A histidine sits on one helix of the target, amid valines, an alanine and a threonine, offering both a ring to lean on and nitrogens for hydrogen bonds. The target is an integrase SAM-like N-terminal domain-containing protein from Streptomyces, possibly just one domain of it, and the binder is a 67-residue minibinder. Every structure and outcome here is a computed prediction, with no experiment behind it.

Target sequence: MTFDVVESAMEVSRDLAALSVPLVGELVAMDDPWEPYRLIDPAREAVEGARAFLQDLQGAGRSAATARSYGMDMLRWFRFLWAVDVPWDRASRIEARDFSRWLQVAGQPRRPHWRRPGEAGRWAAGGKPYAPSVRAHSETVLRSFYDFHRDIGSGPVLNPFPLDRSRRGRRAHAHRNPAHRPAPLRRL

Starting binder: SQEEDDRIFRRFEQLLAEFGFAPDPAALFDMDDDELDAFEAAALEAGRDDPALRKFIQEEVDFVRAQ

In silico complex, binder last:
């Protein structure tokens, strides 16, 4: 074997500005209330990991519109993974960090001058990097996706998308007084 | 259906734009807690006769609040 796993782990940075991520794969609407949306790969086969997660959402009573929203976030992630040739169930925090950085430098998908029927959920007009809020939404969906797979034993042991403590502003910016902690009581 | 989901997304995006935010559900992450509460109240009132829209609004707001 020509590959040394330890030395490959030291490949710490991809040239994300030069990375080409083809617009392959698709989130397809299904005429099926039990599976309203399906993520398909470049070979047009279902991404089974995504299917399992979306079916879990449906089984929990989540709306089809929510499944479509989450499916679009997953499509961005899977497109990135296909471009860097990493299986989703072997993705690590390195891939997640590279994905977040790629979203900051990549333009949003754009087609010139005519409508694109069937491309659901997209509102952006061409070229701009993904906004911080779009990145936060995607990372949050993907954290849930990997938590689901870890819990059922079909994903990586470590979630590639841990809770980002530097982005806790929504919870820290409140005029209501957060409950102070009970003082630790020492009893001997 | 896809048509119903398209309708729900268009209505939600319109409500976001009317509230002064990008027409994308991710824009909820740009709101502080007071803005999110105000948006939720306004959006639920706008959707008072639209149960599917109300369910989607609640799911997206709850998703943001859980973070």

That histidine is the target's H137. At the start, the binder's A26, F29 and F63 rest against it, while F9 and F56 cover the target's A65 on another helix.

Problem 1. Is binding predicted to be tighter or looser after E60Q?

Solution. Tighter. In the binder's fourth helix, E60 hydrogen-bonds to the target's H137, whereas Q60 bonds to the target's T66. The binder shifts, and its E59 loses a salt bridge to the target's R62. An uncharged amide, able to donate as well as accept hydrogen bonds, may suit this spot better than a carboxylate. The change is kept.

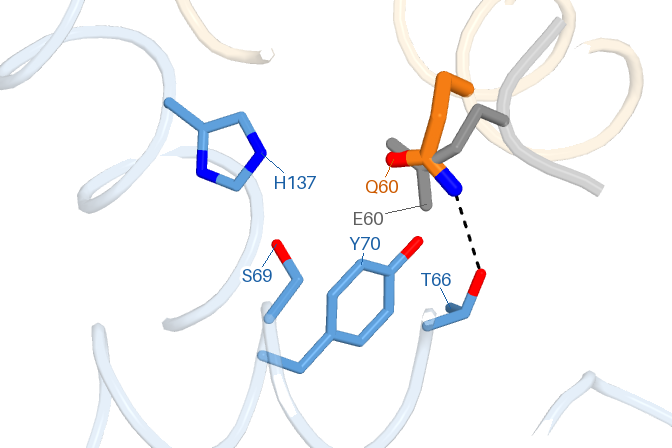
E60Q beside the target's T66, S69, Y70 and H137, with the old side chain gray, the new one orange and target residues blue. Throughout, dashed lines are the polar contacts of just the one model drawn; only those that persist from model to model count as bonds in the text.

Problem 2. Should A17I with K55Q be considered a downgrade from the best design so far?

Solution. No, it is a predicted upgrade. Position 17, in the first helix, has no steady target contact either way. Q55, in the fourth, hydrogen-bonds to the backbone of the target's G61 and lies against S63, just as lysine does. The pose moves, but the contacts do not explain the gain. Shedding positive charge near the target's R62 might help, though neither change is tested alone. Both carry forward.

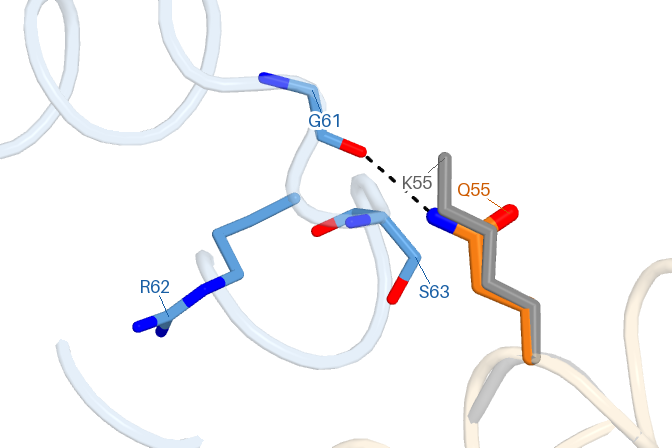
K55Q near the target's G61, R62 and S63, with the old binder laid onto the new pose.

Problem 3. Determine whether predicted binding rises after A26D and Q55V.

Solution. No, it falls steeply, and the binder can no longer be placed reliably. A26, in the second helix, nestles against the target's V134 and H137, where aspartate would probably bury a charge. Valine cannot form a side-chain hydrogen bond to the target's G61. Either could be responsible, and both are dropped.

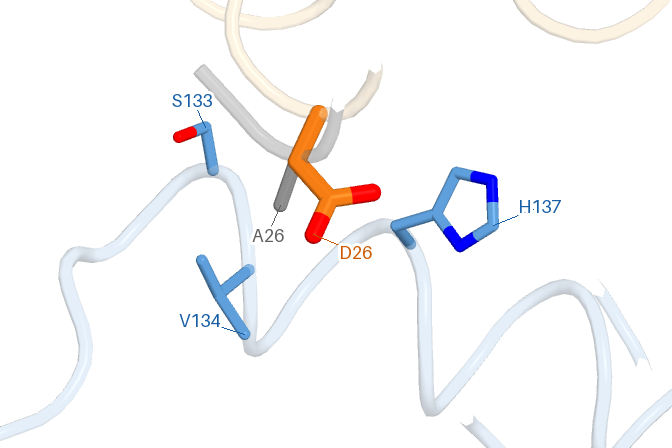
A26D with the target's S133, V134 and H137.

Problem 4. Are D32Y, E35R, Q60E and F63P together a good or bad idea for binding?

Solution. A bad idea: predicted binding drops. In the fourth helix, F63 lies against the target's Y70, H137, T140 and V141, while proline only grazes Y70 and T140 and tends to disrupt helices. E60 trades the bond to the target's T66 for bonds to S69 and H137, and the binder's E59 regains its salt bridge. The loop residue Y32 gains contact with the target's R176, while position 35 has no steady partner. Losing the ring is a plausible cause, but it is not isolated. The set is discarded.

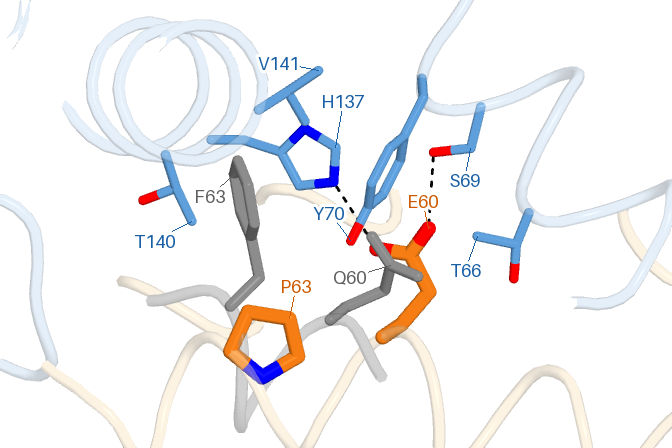
F63P and Q60E among the target's T66, S69, Y70, H137, T140 and V141.

Problem 5. Characterise the effect of A22S on binding.

Solution. Neutral: predicted binding is essentially unaltered. Neither residue at this loop position holds a steady target contact, so the added hydroxyl has no evident use. Alanine stays.

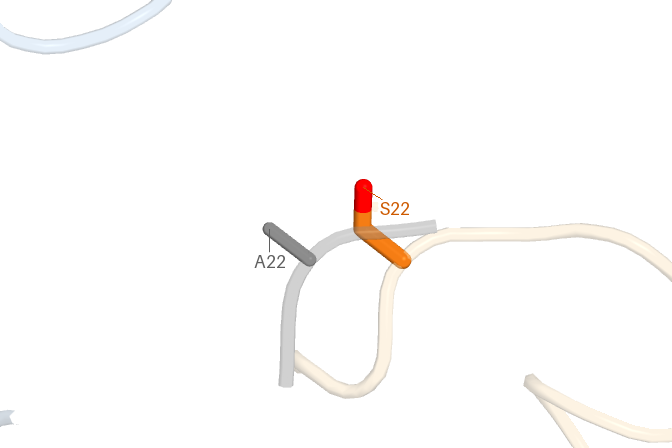
A22S, with no target residue close enough to be drawn.

Problem 6. Is binding tighter or looser after Q2K, E13G, D24E and V64A?

Solution. Tighter, by prediction. Position 2, in the first helix, leans on the target's A29 before and after, and position 13 makes no steady contact. Position 24, in a loop, still just brushes the target's V134, as position 64 in the fourth helix does R171. These unchanged contacts cannot account for the gain, and no single change can claim it. All four enter the best design so far.

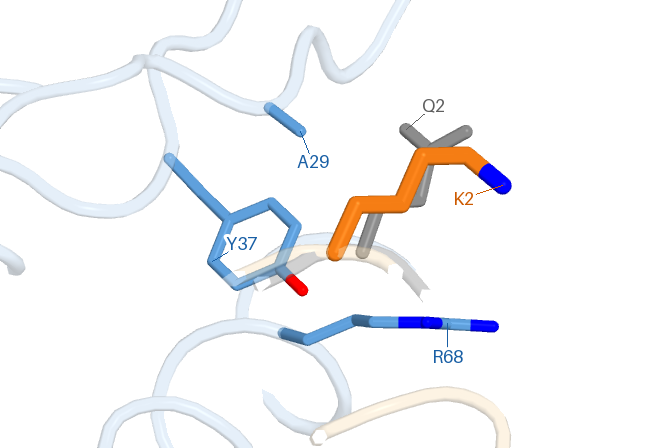
Q2K near the target's A29, Y37 and R68.

Problem 7. We would like to know whether P25V counts as a downgrade.

Solution. No, it is predicted to be a lateral move. In the second helix, P25 skims the target's S69 and H137, whereas valine settles against H137. The fuller nonpolar contact brings no clear benefit, so proline remains.

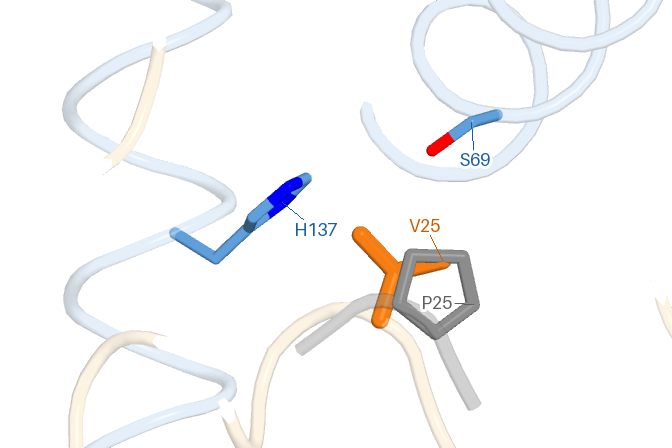
P25V beside the target's S69 and H137.

Problem 8. Determine whether binding rises after E59D.

Solution. No, it is predicted to fall. In the fourth helix, both acids hydrogen-bond to the target's S63 and T66. Aspartate rests against R62 and T66 instead of R62 and S63, and both it and the binder's D62 gain salt bridges to the target's R62. However, the binder's Q55 loses its bond to the target's G61. The shorter side chain may force a poorer fit along this loop, which the added charge pairs fail to offset. Glutamate stays.

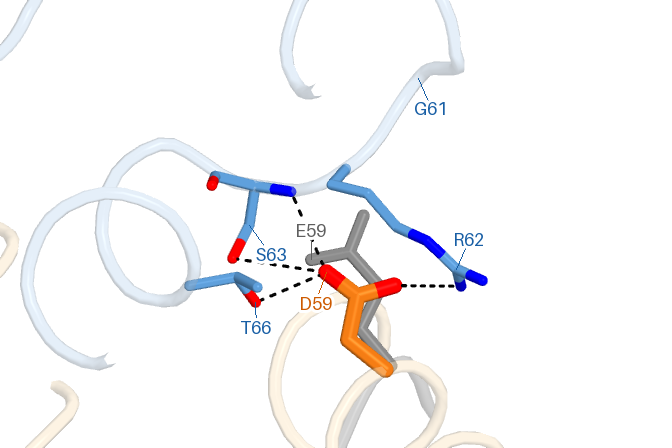
E59D with the target's G61, R62, S63 and T66.

Problem 9. Are A26S, E59D, F63S and A64S a good or bad idea?

Solution. A bad idea, as modelled affinity drops. S26 keeps alanine's contacts, and the binder's S64 brushes the target's R170 instead of R171. D59 again comes with the loss of Q55's bond to the target's G61. The binder's S63 hydrogen-bonds to the target's Y70 but gives up the ring's broad contact, and the binder's K2 ends up near the like-charged target R68. Since E59D is unfavourable alone, the serines' share is unclear. None is kept.

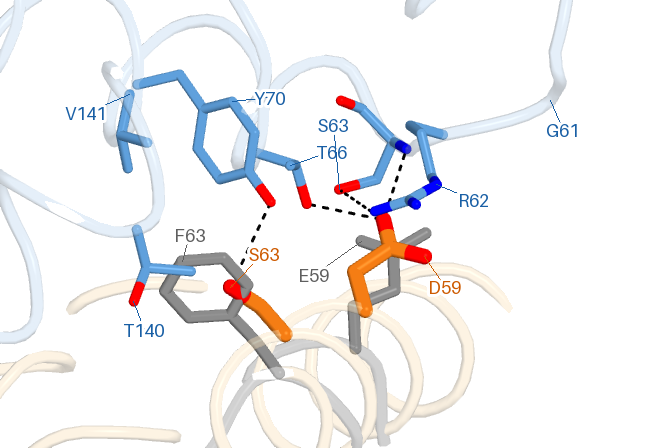
E59D and F63S among the target's G61, R62, S63, T66, Y70, T140 and V141.

Problem 10. Characterise the effect of F21E, F29L, D33Y and F63Y.

Solution. Very unfavourable: predicted binding suffers badly, and no dependable arrangement emerges. F29, in the second helix, spreads over the target's S133, A136, H137 and T140, which leucine may cover less well. Tyrosine at 63 adds a hydroxyl that may not fit. F21 has no steady target contact but could support the binder's fold, and D33 only skims the target's R171. The blame cannot be divided, and all four are dropped.

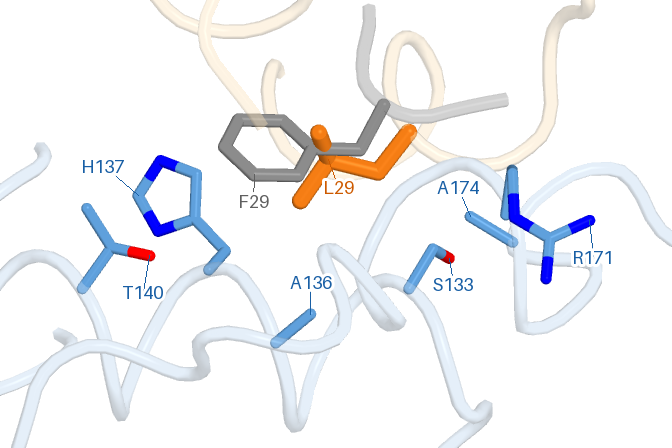
F29L with the target's S133, A136, H137, T140, R171 and A174.

Problem 11. Is binding tighter or looser after D33N, E35W, A66P and Q67F?

Solution. Far looser in the prediction, with the binder's placement uncertain. In the best design so far, the terminal Q67 hydrogen-bonds to the target's T140 and R143, and E35 in the third helix pairs with R181. Aromatic replacements cannot reproduce those bonds. A66 and D33 make little or no target contact, but proline could distort the end of the fourth helix. No cause is singled out, and the set is rejected.

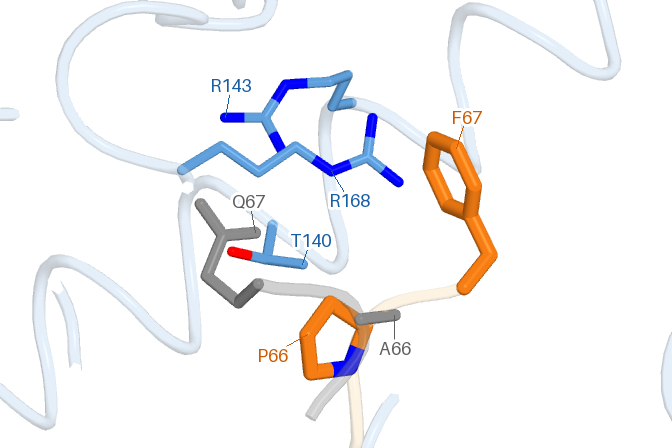
Q67F and A66P near the target's T140, R143 and R168, with the variant laid onto the earlier design's pose.

Problem 12. Should L36D be considered a downgrade?

Solution. Yes, a predicted downgrade. L36, in the third helix, only grazes the target's R171, and aspartate has no steady contact. Yet the binder shifts, and its F19 comes off the target's L185. Leucine may serve mainly to hold the binder's own helices together, and it is retained.

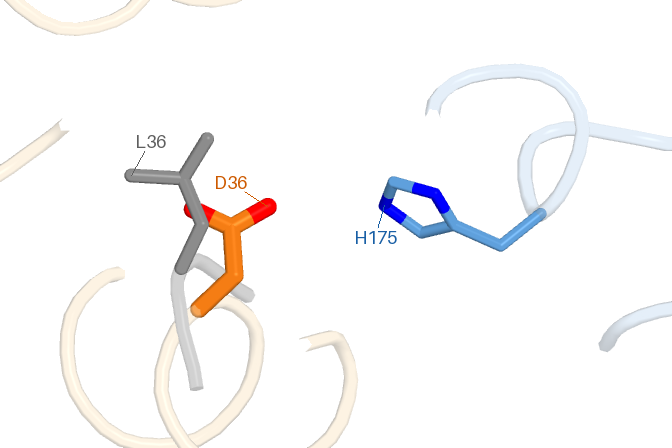
L36D near the target's H175, with the old binder laid onto the new pose.

Problem 13. Determine whether binding rises after K2I.

Solution. No, predicted binding stays flat. Isoleucine rests on the target's A29, as lysine and glutamine do, suggesting that this contact needs no particular charge. Lysine stays.

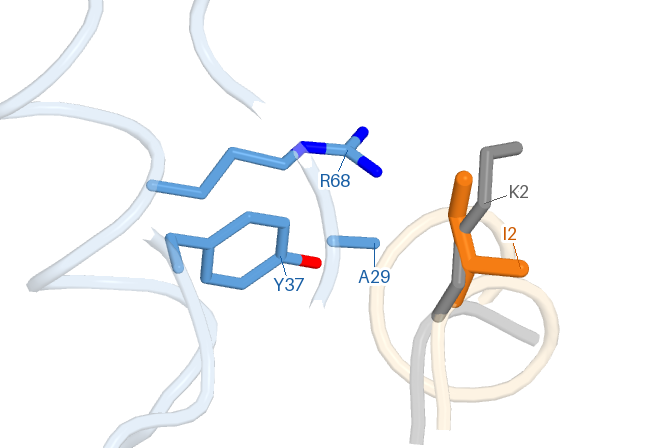
K2I beside the target's A29, Y37 and R68.

Problem 14. Are L36N and Q55P a good or bad idea?

Solution. A bad idea, since computed binding weakens. Neither new residue contacts the target steadily, so proline forfeits Q55's hold on the target's G61 and S63. As with L36D, the pose moves and the binder's F19 leaves the target's L185. This fits a need for a nonpolar residue at 36, though proline may also disturb its helix. Neither is kept.

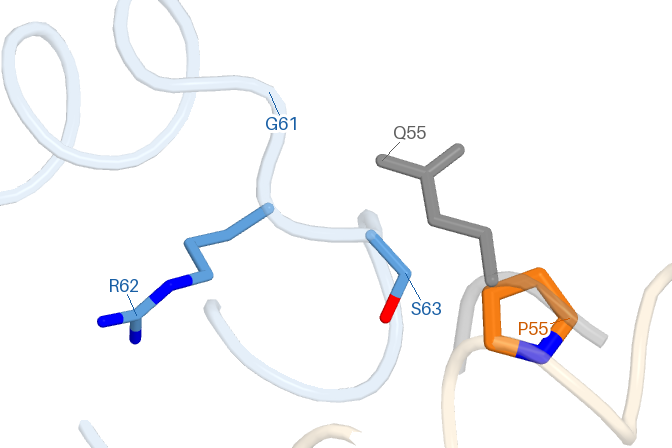
Q55P with the target's G61, R62 and S63.

Problem 15. Characterise the effect of F19M with E35D.

Solution. Neutral: predicted binding is much the same. F19, in the first helix, lies against the target's L185 and R186, while methionine merely brushes H180. D35 lacks E35's salt bridge to the target's R181, and the pose shifts. These loop contacts seem dispensable, so F19's lost contact probably does not by itself explain the outcomes at position 36. The changes are not adopted.

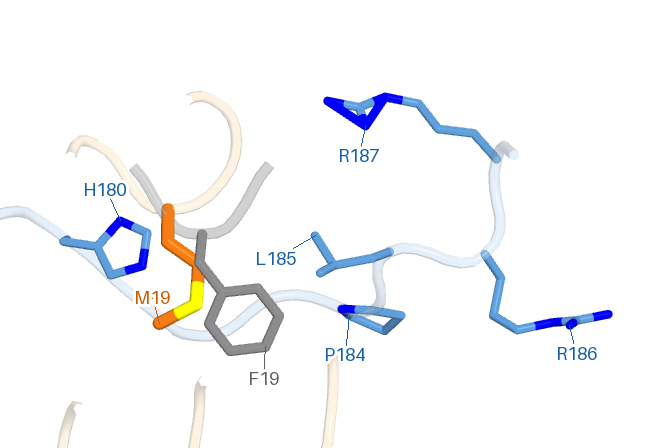
F19M near the target's H180, P184, L185, R186 and R187.

The overall best is the design from trial 6, carrying Q2K, E13G, A17I, D24E, K55Q, E60Q and V64A. It is predicted to bind far better than the start, with a confidently modelled interface.

Final binder: SKEEDDRIFRRFGQLLIEFGFAPEPAALFDMDDDELDAFEAAALEAGRDDPALRQFIQEQVDFARAQ

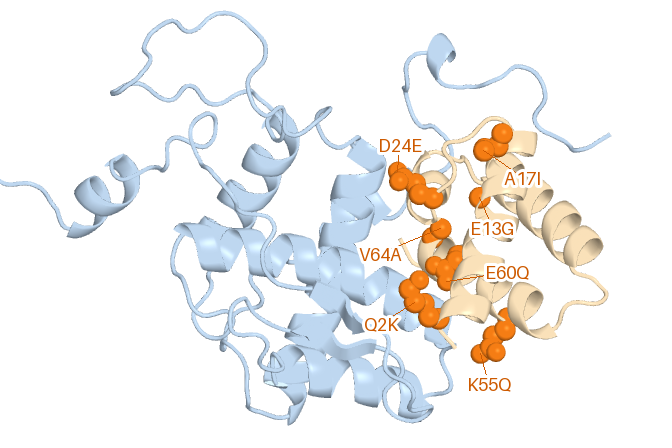
The whole final complex, with the target pale blue, the binder pale orange and side chains that differ from the start as orange spheres.

The predictions favor a binder that covers the target's helices with nonpolar side chains: F9 and F56 over A65, and F29, F63 and a small A26 around H137. These rest on modelled contacts and combined changes, not on individual tests. Around them, the binder's D5 bonds to the target's Y37, D6 to R68, D30 to S133, and Q67 to T140 and R143.

Along the target's G61 to T66, the predictions favor glutamine at binder position 55, the longer acid at 59 and a neutral amide at 60, with the last two supported by single changes. They also favor leucine at 36, while positions 2, 19, 22, 25 and 35 tolerate some substitution. They argue against polar residues at 36 and against shortening E59 even when that adds salt bridges. Less certainly, they also argue against a charge at 26, replacing the rings at 29 and 63, and prolines in the fourth helix.